Interviewer: What surface of the target does this minibinder cover?

Designer: A mostly helical patch on an ImmA/IrrE family metallo-endopeptidase from Prevotellaceae, possibly one domain of the protein. Hydrophobic side chains lie among polar and charged ones, and the binder's second and third helices rest across them. All structures and binding effects here are computed predictions, so experiments might show something different.

Interviewer: The target sequence is: MRRVIQLPKYDWSIVCFIGYQPPDADEICHALSDIGCNGNPLSEAYKHLSLSSGDRGLTYSNLSERRSVLAIGECESDGSIINTIGHELLHVVAHICEQDGIDMMSEEPCYMMGSLCEKFFKVYD

The 91-residue starting binder is: DDIKDLDLSKFEMDDEILDKFEKASEKEQKKMLKKIRKNRVELFKLIKKQVKKAKKKGEKKSEAVDELSRLFAKNVMGYEEMEAIYKKKNQ

Predicted starting complex, target first:
Amino acid sequence: MRRVIQLPKYDWSIVCFIGYQPPDADEICHALSDIGCNGNPLSEAYKHLSLSSGDRGLTYSNLSERRSVLAIGECESDGSIINTIGHELLHVVAHICEQDGIDMMSEEPCYMMGSLCEKFFKVYD
Amino acid sequence: DDIKDLDLSKFEMDDEILDKFEKASEKEQKKMLKKIRKNRVELFKLIKKQVKKAKKKGEKKSEAVDELSRLFAKNVMGYEEMEAIYKKKNQ
Repeated sequence: MRRVIQLPKYDWSIVCFIGYQPPDADEICHALSDIGCNGNPLSEAYKHLSLSSGDRGLTYSNLSERRSVLAIGECESDGSIINTIGHELLHVVAHICEQDGIDMMSEEPCYMMGSLCEKFFKVYD
Repeated sequence: DDIKDLDLSKFEMDDEILDKFEKASEKEQKKMLKKIRKNRVELFKLIKKQVKKAKKKGEKKSEAVDELSRLFAKNVMGYEEMEAIYKKKNQ
């Protein structure tokens, strides 16, 4: 299932693939290519997405373009998928902080993560 | 279901909890990490309920969803910090 999340405060856009399965690898890699993923990183993403149907996730960001692709694999349990969600959303926060020079030890990353989680949960069904 | 009536103190991720984690035995650290992940699942379920409630009311902004999402964020960020400490201790 494909969804788009915007973080206007940071001018950031995230394309989300929620509950993906191996056949979805081509579509996800197309999205990765659209934001500039190519070469070995794209090949590695394709292999990961094609061979995995578990609780593994993927986050790729183009920092200068302020765009991310987020993929959450189909999982056997709610606990596994929820933990993967948290882990991958935190990667997006880290990438934004890297681009904007925000100290991960400051107060802002937690507010950013909270905002991102709120928007993600609104598109999660 | 009004979250104001719920005791959300169990979801707090403050400096006292981090300090306690650093001083805990490996066995206790494992238990604490497990509990944090269980709390994350519980927070997620509460958030889904409140998002559904807000959508039925046509509300674009919900204080309940905001508060719970911040607790979820602190849970995730705190877990990552504690897990890093745990892994360093056991390398």

Each trial mutates the template, meaning the best binder so far, and is compared with it. What happens with p.Phe72Met?

Designer: The binder's Phe72, on helix 3, sits against the target's Ile82, Gly86, Cys117 and Phe121. Methionine is expected to reduce affinity sharply. The mutant cannot be placed reliably on the target, so its contacts are unknown, but a flexible chain probably fills this hollow less well than a broad ring.

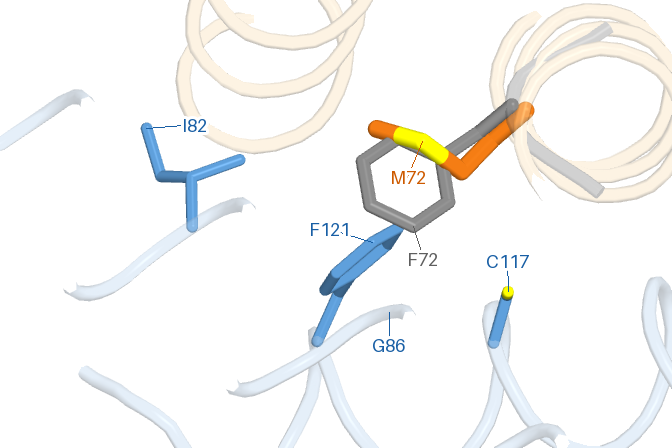
The site of p.Phe72Met, with the old side chain gray, the new one orange, and target Ile82, Gly86, Cys117 and Phe121 blue. These views use one predicted model apiece and draw its polar contacts as dashes; the text counts only contacts that most of the models share.

Interviewer: How about p.Phe44Tyr + p.Glu80Ser?

Designer: Phe44, on binder helix 2, touches target Ile82, Phe121 and Tyr124. Glu80, on helix 3, hydrogen-bonds to target His87 and leans on Leu90. The predicted effect is negative. Tyrosine keeps the ring's partners, while serine loses the hydrogen bond and only grazes Leu90. That loss may be responsible, though the mutations are not separated here.

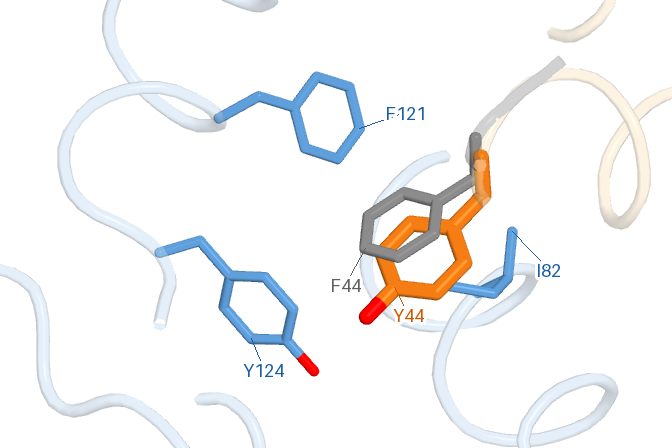
The p.Phe44Tyr mutation beside target Ile82, Phe121 and Tyr124.

Interviewer: And the combination p.Val41Tyr + p.Phe44Tyr?

Designer: Binder Val41 lies a turn from Phe44 and shares its contact with target Ile82. Predicted affinity is essentially unchanged, so the starting design remains the template. The new Tyr41 reaches target Asp78 and Gly79 instead, and Tyr44 again keeps its neighbors. Both rings seem tolerated, at least together.

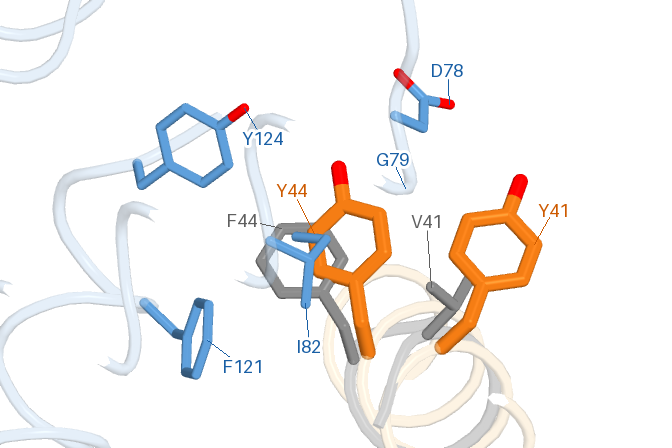
The p.Val41Tyr + p.Phe44Tyr pair with target Asp78, Gly79, Ile82, Phe121 and Tyr124.

Interviewer: What does p.Ser69Thr do?

Designer: Ser69, on binder helix 3, rests against target Glu118. The mutation is expected to reduce affinity. Threonine also touches target Cys117 and Phe121, and helix 2 gains contacts, but binder Lys55 and Lys60 lose their hydrogen bonds to target Lys122, and binder Phe72 leaves Ile82. The extra methyl group may shift how the binder sits.

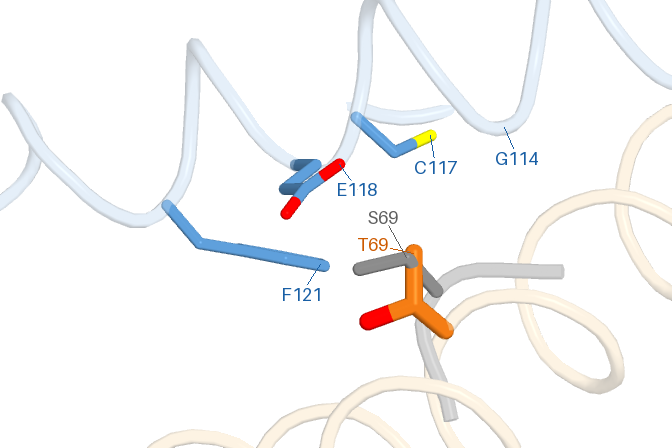
The p.Ser69Thr mutation among target Gly114, Cys117, Glu118 and Phe121.

Interviewer: What if that same serine, next to target Glu118, undergoes p.Ser69Asn?

Designer: The predicted effect is strongly negative. Asparagine contacts target Cys117 and Glu118, while binder Met77 loses touch with target Leu90. Taken with threonine, this suggests little room for anything larger than serine.

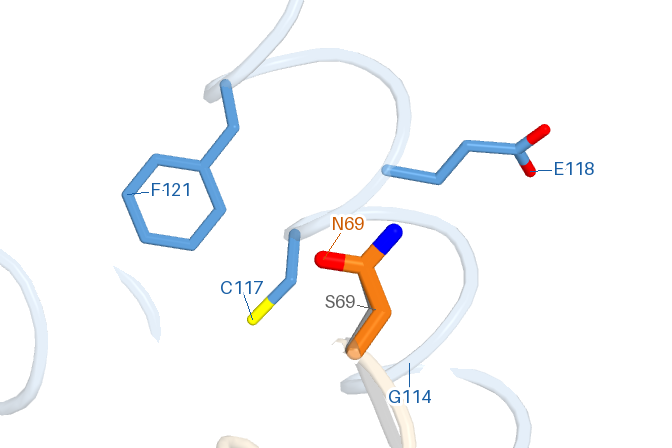
The p.Ser69Asn mutation facing target Gly114, Cys117, Glu118 and Phe121.

Interviewer: How does p.Glu80Lys fare?

Designer: It reverses the charge of the binder residue that meets target His87 and Leu90, and is expected to reduce affinity greatly. Lysine still lies along Leu90 but makes no hydrogen bond to His87. A salt bridge appears between binder Lys55 and target Asp125, apparently without compensating. As with serine, the likely problem is losing an acceptor that reaches the histidine.

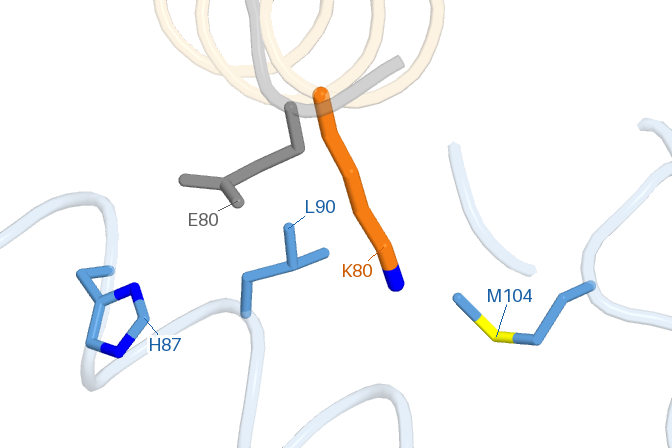
The p.Glu80Lys mutation near target His87, Leu90 and Met104.

Interviewer: What about p.Ile47Leu + p.Arg70Lys?

Designer: Ile47, on binder helix 2, contacts target Phe121, and Arg70, on helix 3, just brushes target Gly114. Together their predicted effect is negative. Leucine still meets Phe121, lysine finds no lasting partner, and binder Met77 slips off target Leu90. These small differences do not show which mutation matters.

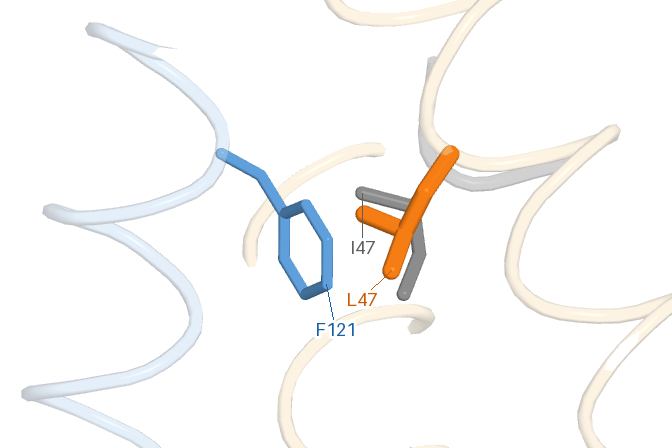
The p.Ile47Leu mutation beside target Phe121.

Interviewer: What comes of p.Ala73Val?

Designer: Ala73, on binder helix 3, points its methyl group at target Met113. Valine is expected to reduce affinity substantially, and no dependable bound arrangement emerges. The helices probably approach too closely here to admit a branched side chain.

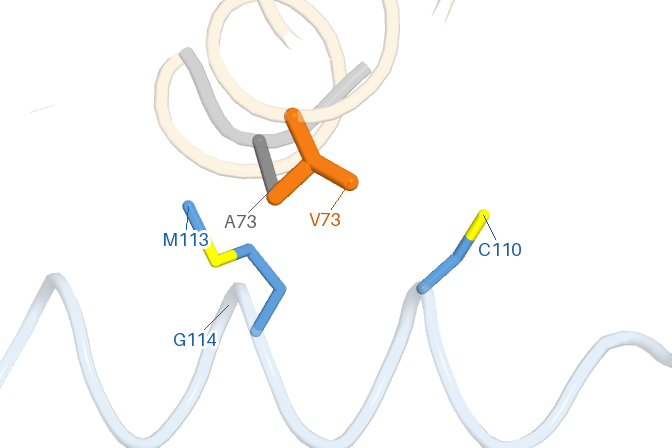
The p.Ala73Val mutation with target Cys110, Met113 and Gly114.

Interviewer: And p.Ile47Ala?

Designer: This shortens the binder side chain lying against target Phe121. It is expected to enhance affinity, and the mutant becomes the template. Alanine still touches Phe121, while binder Phe44 gains target Ile85 and Phe120, and binder Lys45 forms a salt bridge with target Asp78. Removing bulk may let helix 2 settle more snugly, which the equally large leucine would not allow.

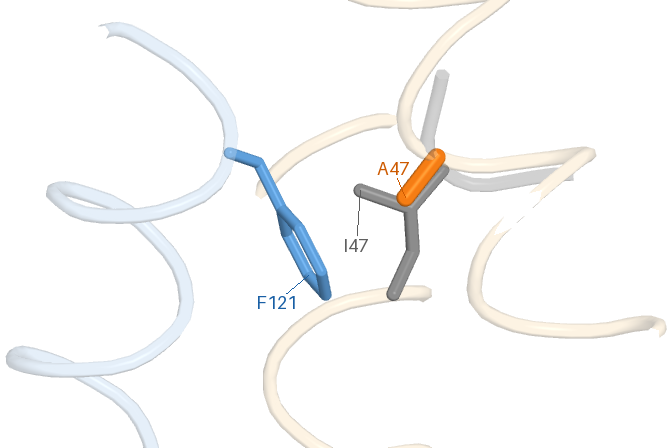
The p.Ile47Ala mutation beside target Phe121.

Interviewer: With Ala47 in place, what does p.Asp66His + p.Met77Tyr do?

Designer: Both sit on binder helix 3. Asp66 is near target Glu118, another negative charge, and Met77 nestles among target Leu90, Pro109, Cys110 and Met113. The predicted effect is negative. Histidine hydrogen-bonds to Glu118, tyrosine trades Met113 for target Met104, and binder Arg37 and Arg40 no longer rest against target Asn83. One mutation could be masking the other.

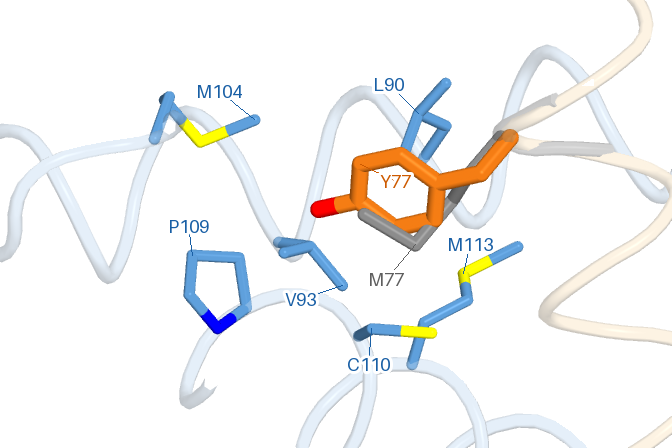
The p.Met77Tyr mutation among target Leu90, Val93, Met104, Pro109, Cys110 and Met113.

Interviewer: Then what about p.Met77Tyr alone, in that same hydrophobic cluster?

Designer: It is expected to reduce affinity markedly. Tyrosine again loses target Met113, although it hydrogen-bonds to the backbone of target Met104. A rigid ring probably fits less well than pliable methionine. Since the pair suffers less, His66 seems to help, perhaps by removing the repulsion with target Glu118.

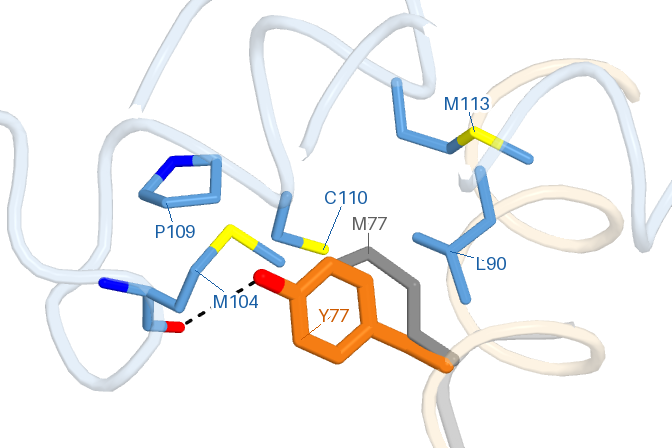
The p.Met77Tyr mutation with target Leu90, Met104, Pro109, Cys110 and Met113.

Interviewer: How does p.Arg37Tyr turn out?

Designer: Arg37, on binder helix 2, lies against target Asn83. Here the predicted effect is negative. Tyrosine keeps that contact, touches target Gly79, and hydrogen-bonds to the backbone of Gly79 and Ser80. Those added contacts leave the result unexplained.

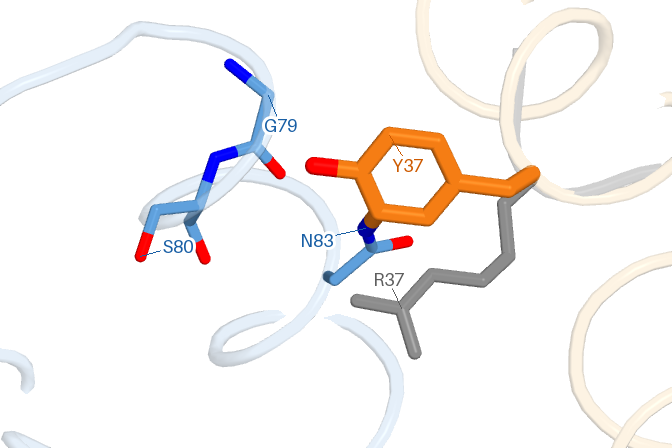
The p.Arg37Tyr mutation near target Gly79, Ser80 and Asn83.

Interviewer: And p.Arg40Phe, a turn along that helix?

Designer: Binder Arg40 starts out touching target Ile82 and Asn83, with a hydrogen bond to the latter. Phenylalanine is expected to reduce affinity severely. The ring touches only Asn83, and binder Met77 loses target Leu90. This spot may need a long, flexible chain with a polar tip to suit both neighbors.

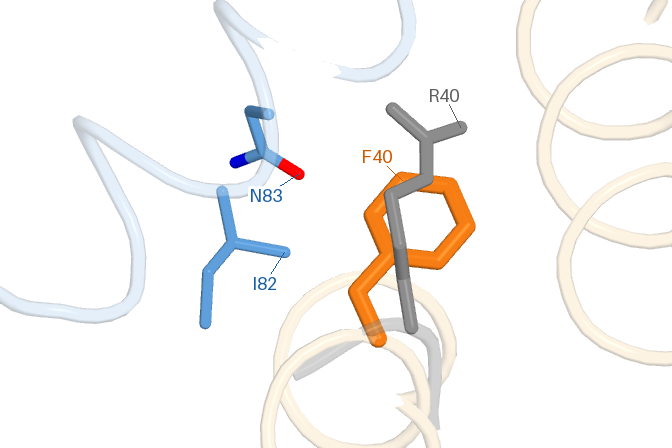
The p.Arg40Phe mutation beside target Ile82 and Asn83.

Interviewer: What is the prediction for p.Lys60Tyr?

Designer: Lys60 lies in the binder loop between helices 2 and 3, and in this template it only skims target Lys122. The predicted effect is strongly negative. Tyrosine makes equally faint contact, so the interface offers no clear explanation. An effect on the loop's shape is possible.

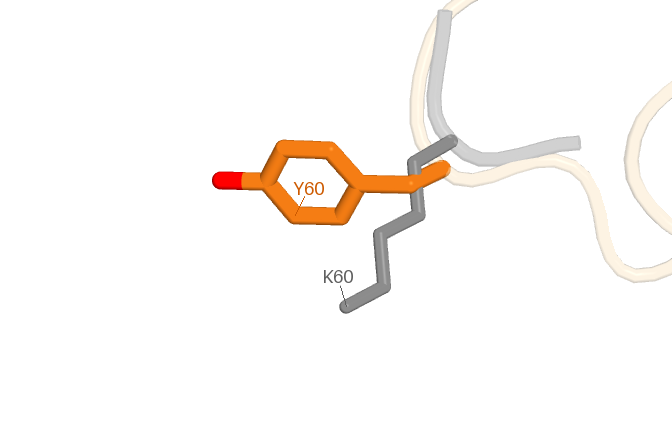
The p.Lys60Tyr mutation, with no target residue close enough to draw.

Interviewer: What about p.Arg37Gln + p.Asp66Ser?

Designer: Binder Arg37 meets target Asn83, and binder Asp66 still faces the like charge of target Glu118. The predicted effect is positive, and both mutations join Ala47 in the template. Glutamine retains the Asn83 contact, while serine hydrogen-bonds to Glu118. Replacing repulsion with a hydrogen bond would agree with the histidine result, but neither mutation is tested alone.

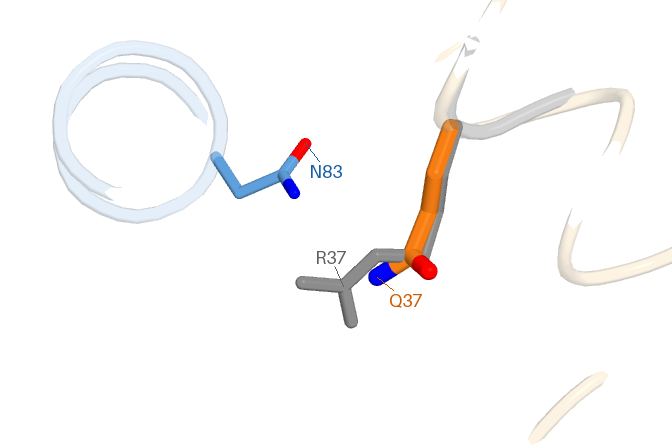
The p.Arg37Gln mutation beside target Asn83.

Interviewer: On that template, what does p.Ser69Leu + p.Glu80Asn do?

Designer: Binder Ser69 now touches target Cys117, Glu118 and Phe121, and Glu80 still engages target His87 and Leu90. The pair is expected to reduce affinity greatly. Leucine adds target Gly114, asparagine loses the His87 bond, and helix 2 sheds contacts with target Ile82, Asn83 and Phe120. Crowding and the missing bond may both contribute.

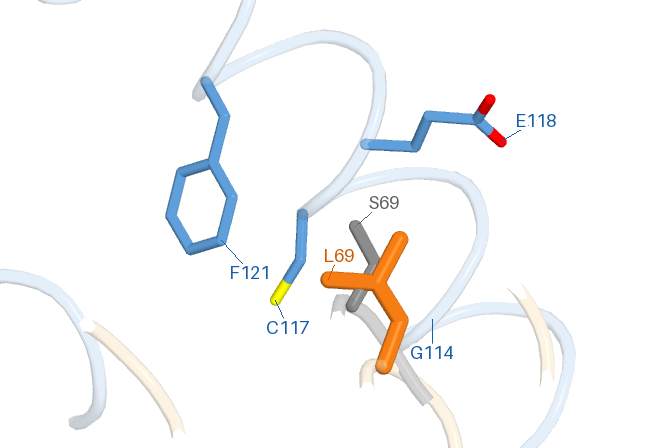
The p.Ser69Leu mutation among target Gly114, Cys117, Glu118 and Phe121.

Interviewer: And p.Ala73Leu + p.Glu80Ile?

Designer: These replace the binder's methyl group against target Met113 and its acidic side chain beside target His87 and Leu90. The predicted effect is strongly negative, with no trustworthy placement to inspect. Leucine plausibly overfills the alanine's space, and isoleucine's side chain cannot hydrogen-bond, but their shares are unknown.

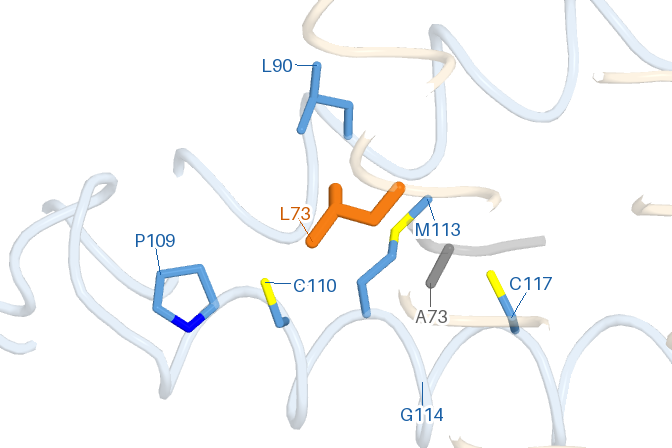
The p.Ala73Leu mutation with target Leu90, Pro109, Cys110, Met113, Gly114 and Cys117.

Interviewer: Which design comes out best overall?

Designer: The one carrying p.Arg37Gln + p.Ile47Ala + p.Asp66Ser. Together these are expected to enhance affinity greatly over the start, and the interface is modelled with confidence. Its sequence is: DDIKDLDLSKFEMDDEILDKFEKASEKEQKKMLKKIQKNRVELFKLAKKQVKKAKKKGEKKSEAVSELSRLFAKNVMGYEEMEAIYKKKNQ

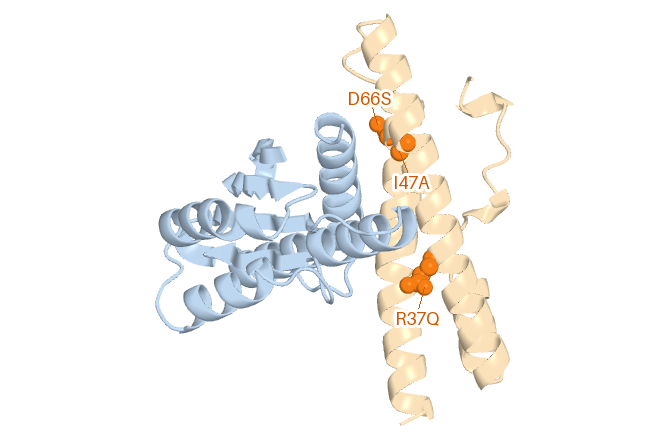
The whole final complex, with the target pale blue, the binder pale orange, and the side chains that differ from the start as orange spheres.

Interviewer: So what does this target want from a binder?

Designer: The predictions favor a hydrophobic core. Aromatic rings at binder positions 44 and 72 cover target Ile82 and Phe121, while binder Val76 and a flexible Met77 cover target Leu90 and Met113. Small side chains are favored at binder positions 47, 69 and 73, where space seems tight.

Around that core, they favor keeping binder Glu80 for target His87, retaining Arg40 and Lys60, and probably offering target Glu118 a neutral hydrogen-bond partner at position 66. Glutamine is compatible with position 37. They argue against enlarging the small residues, removing the ring at 72, or putting aromatics at 37, 40, 60 or 77, even where a larger side chain makes new contacts.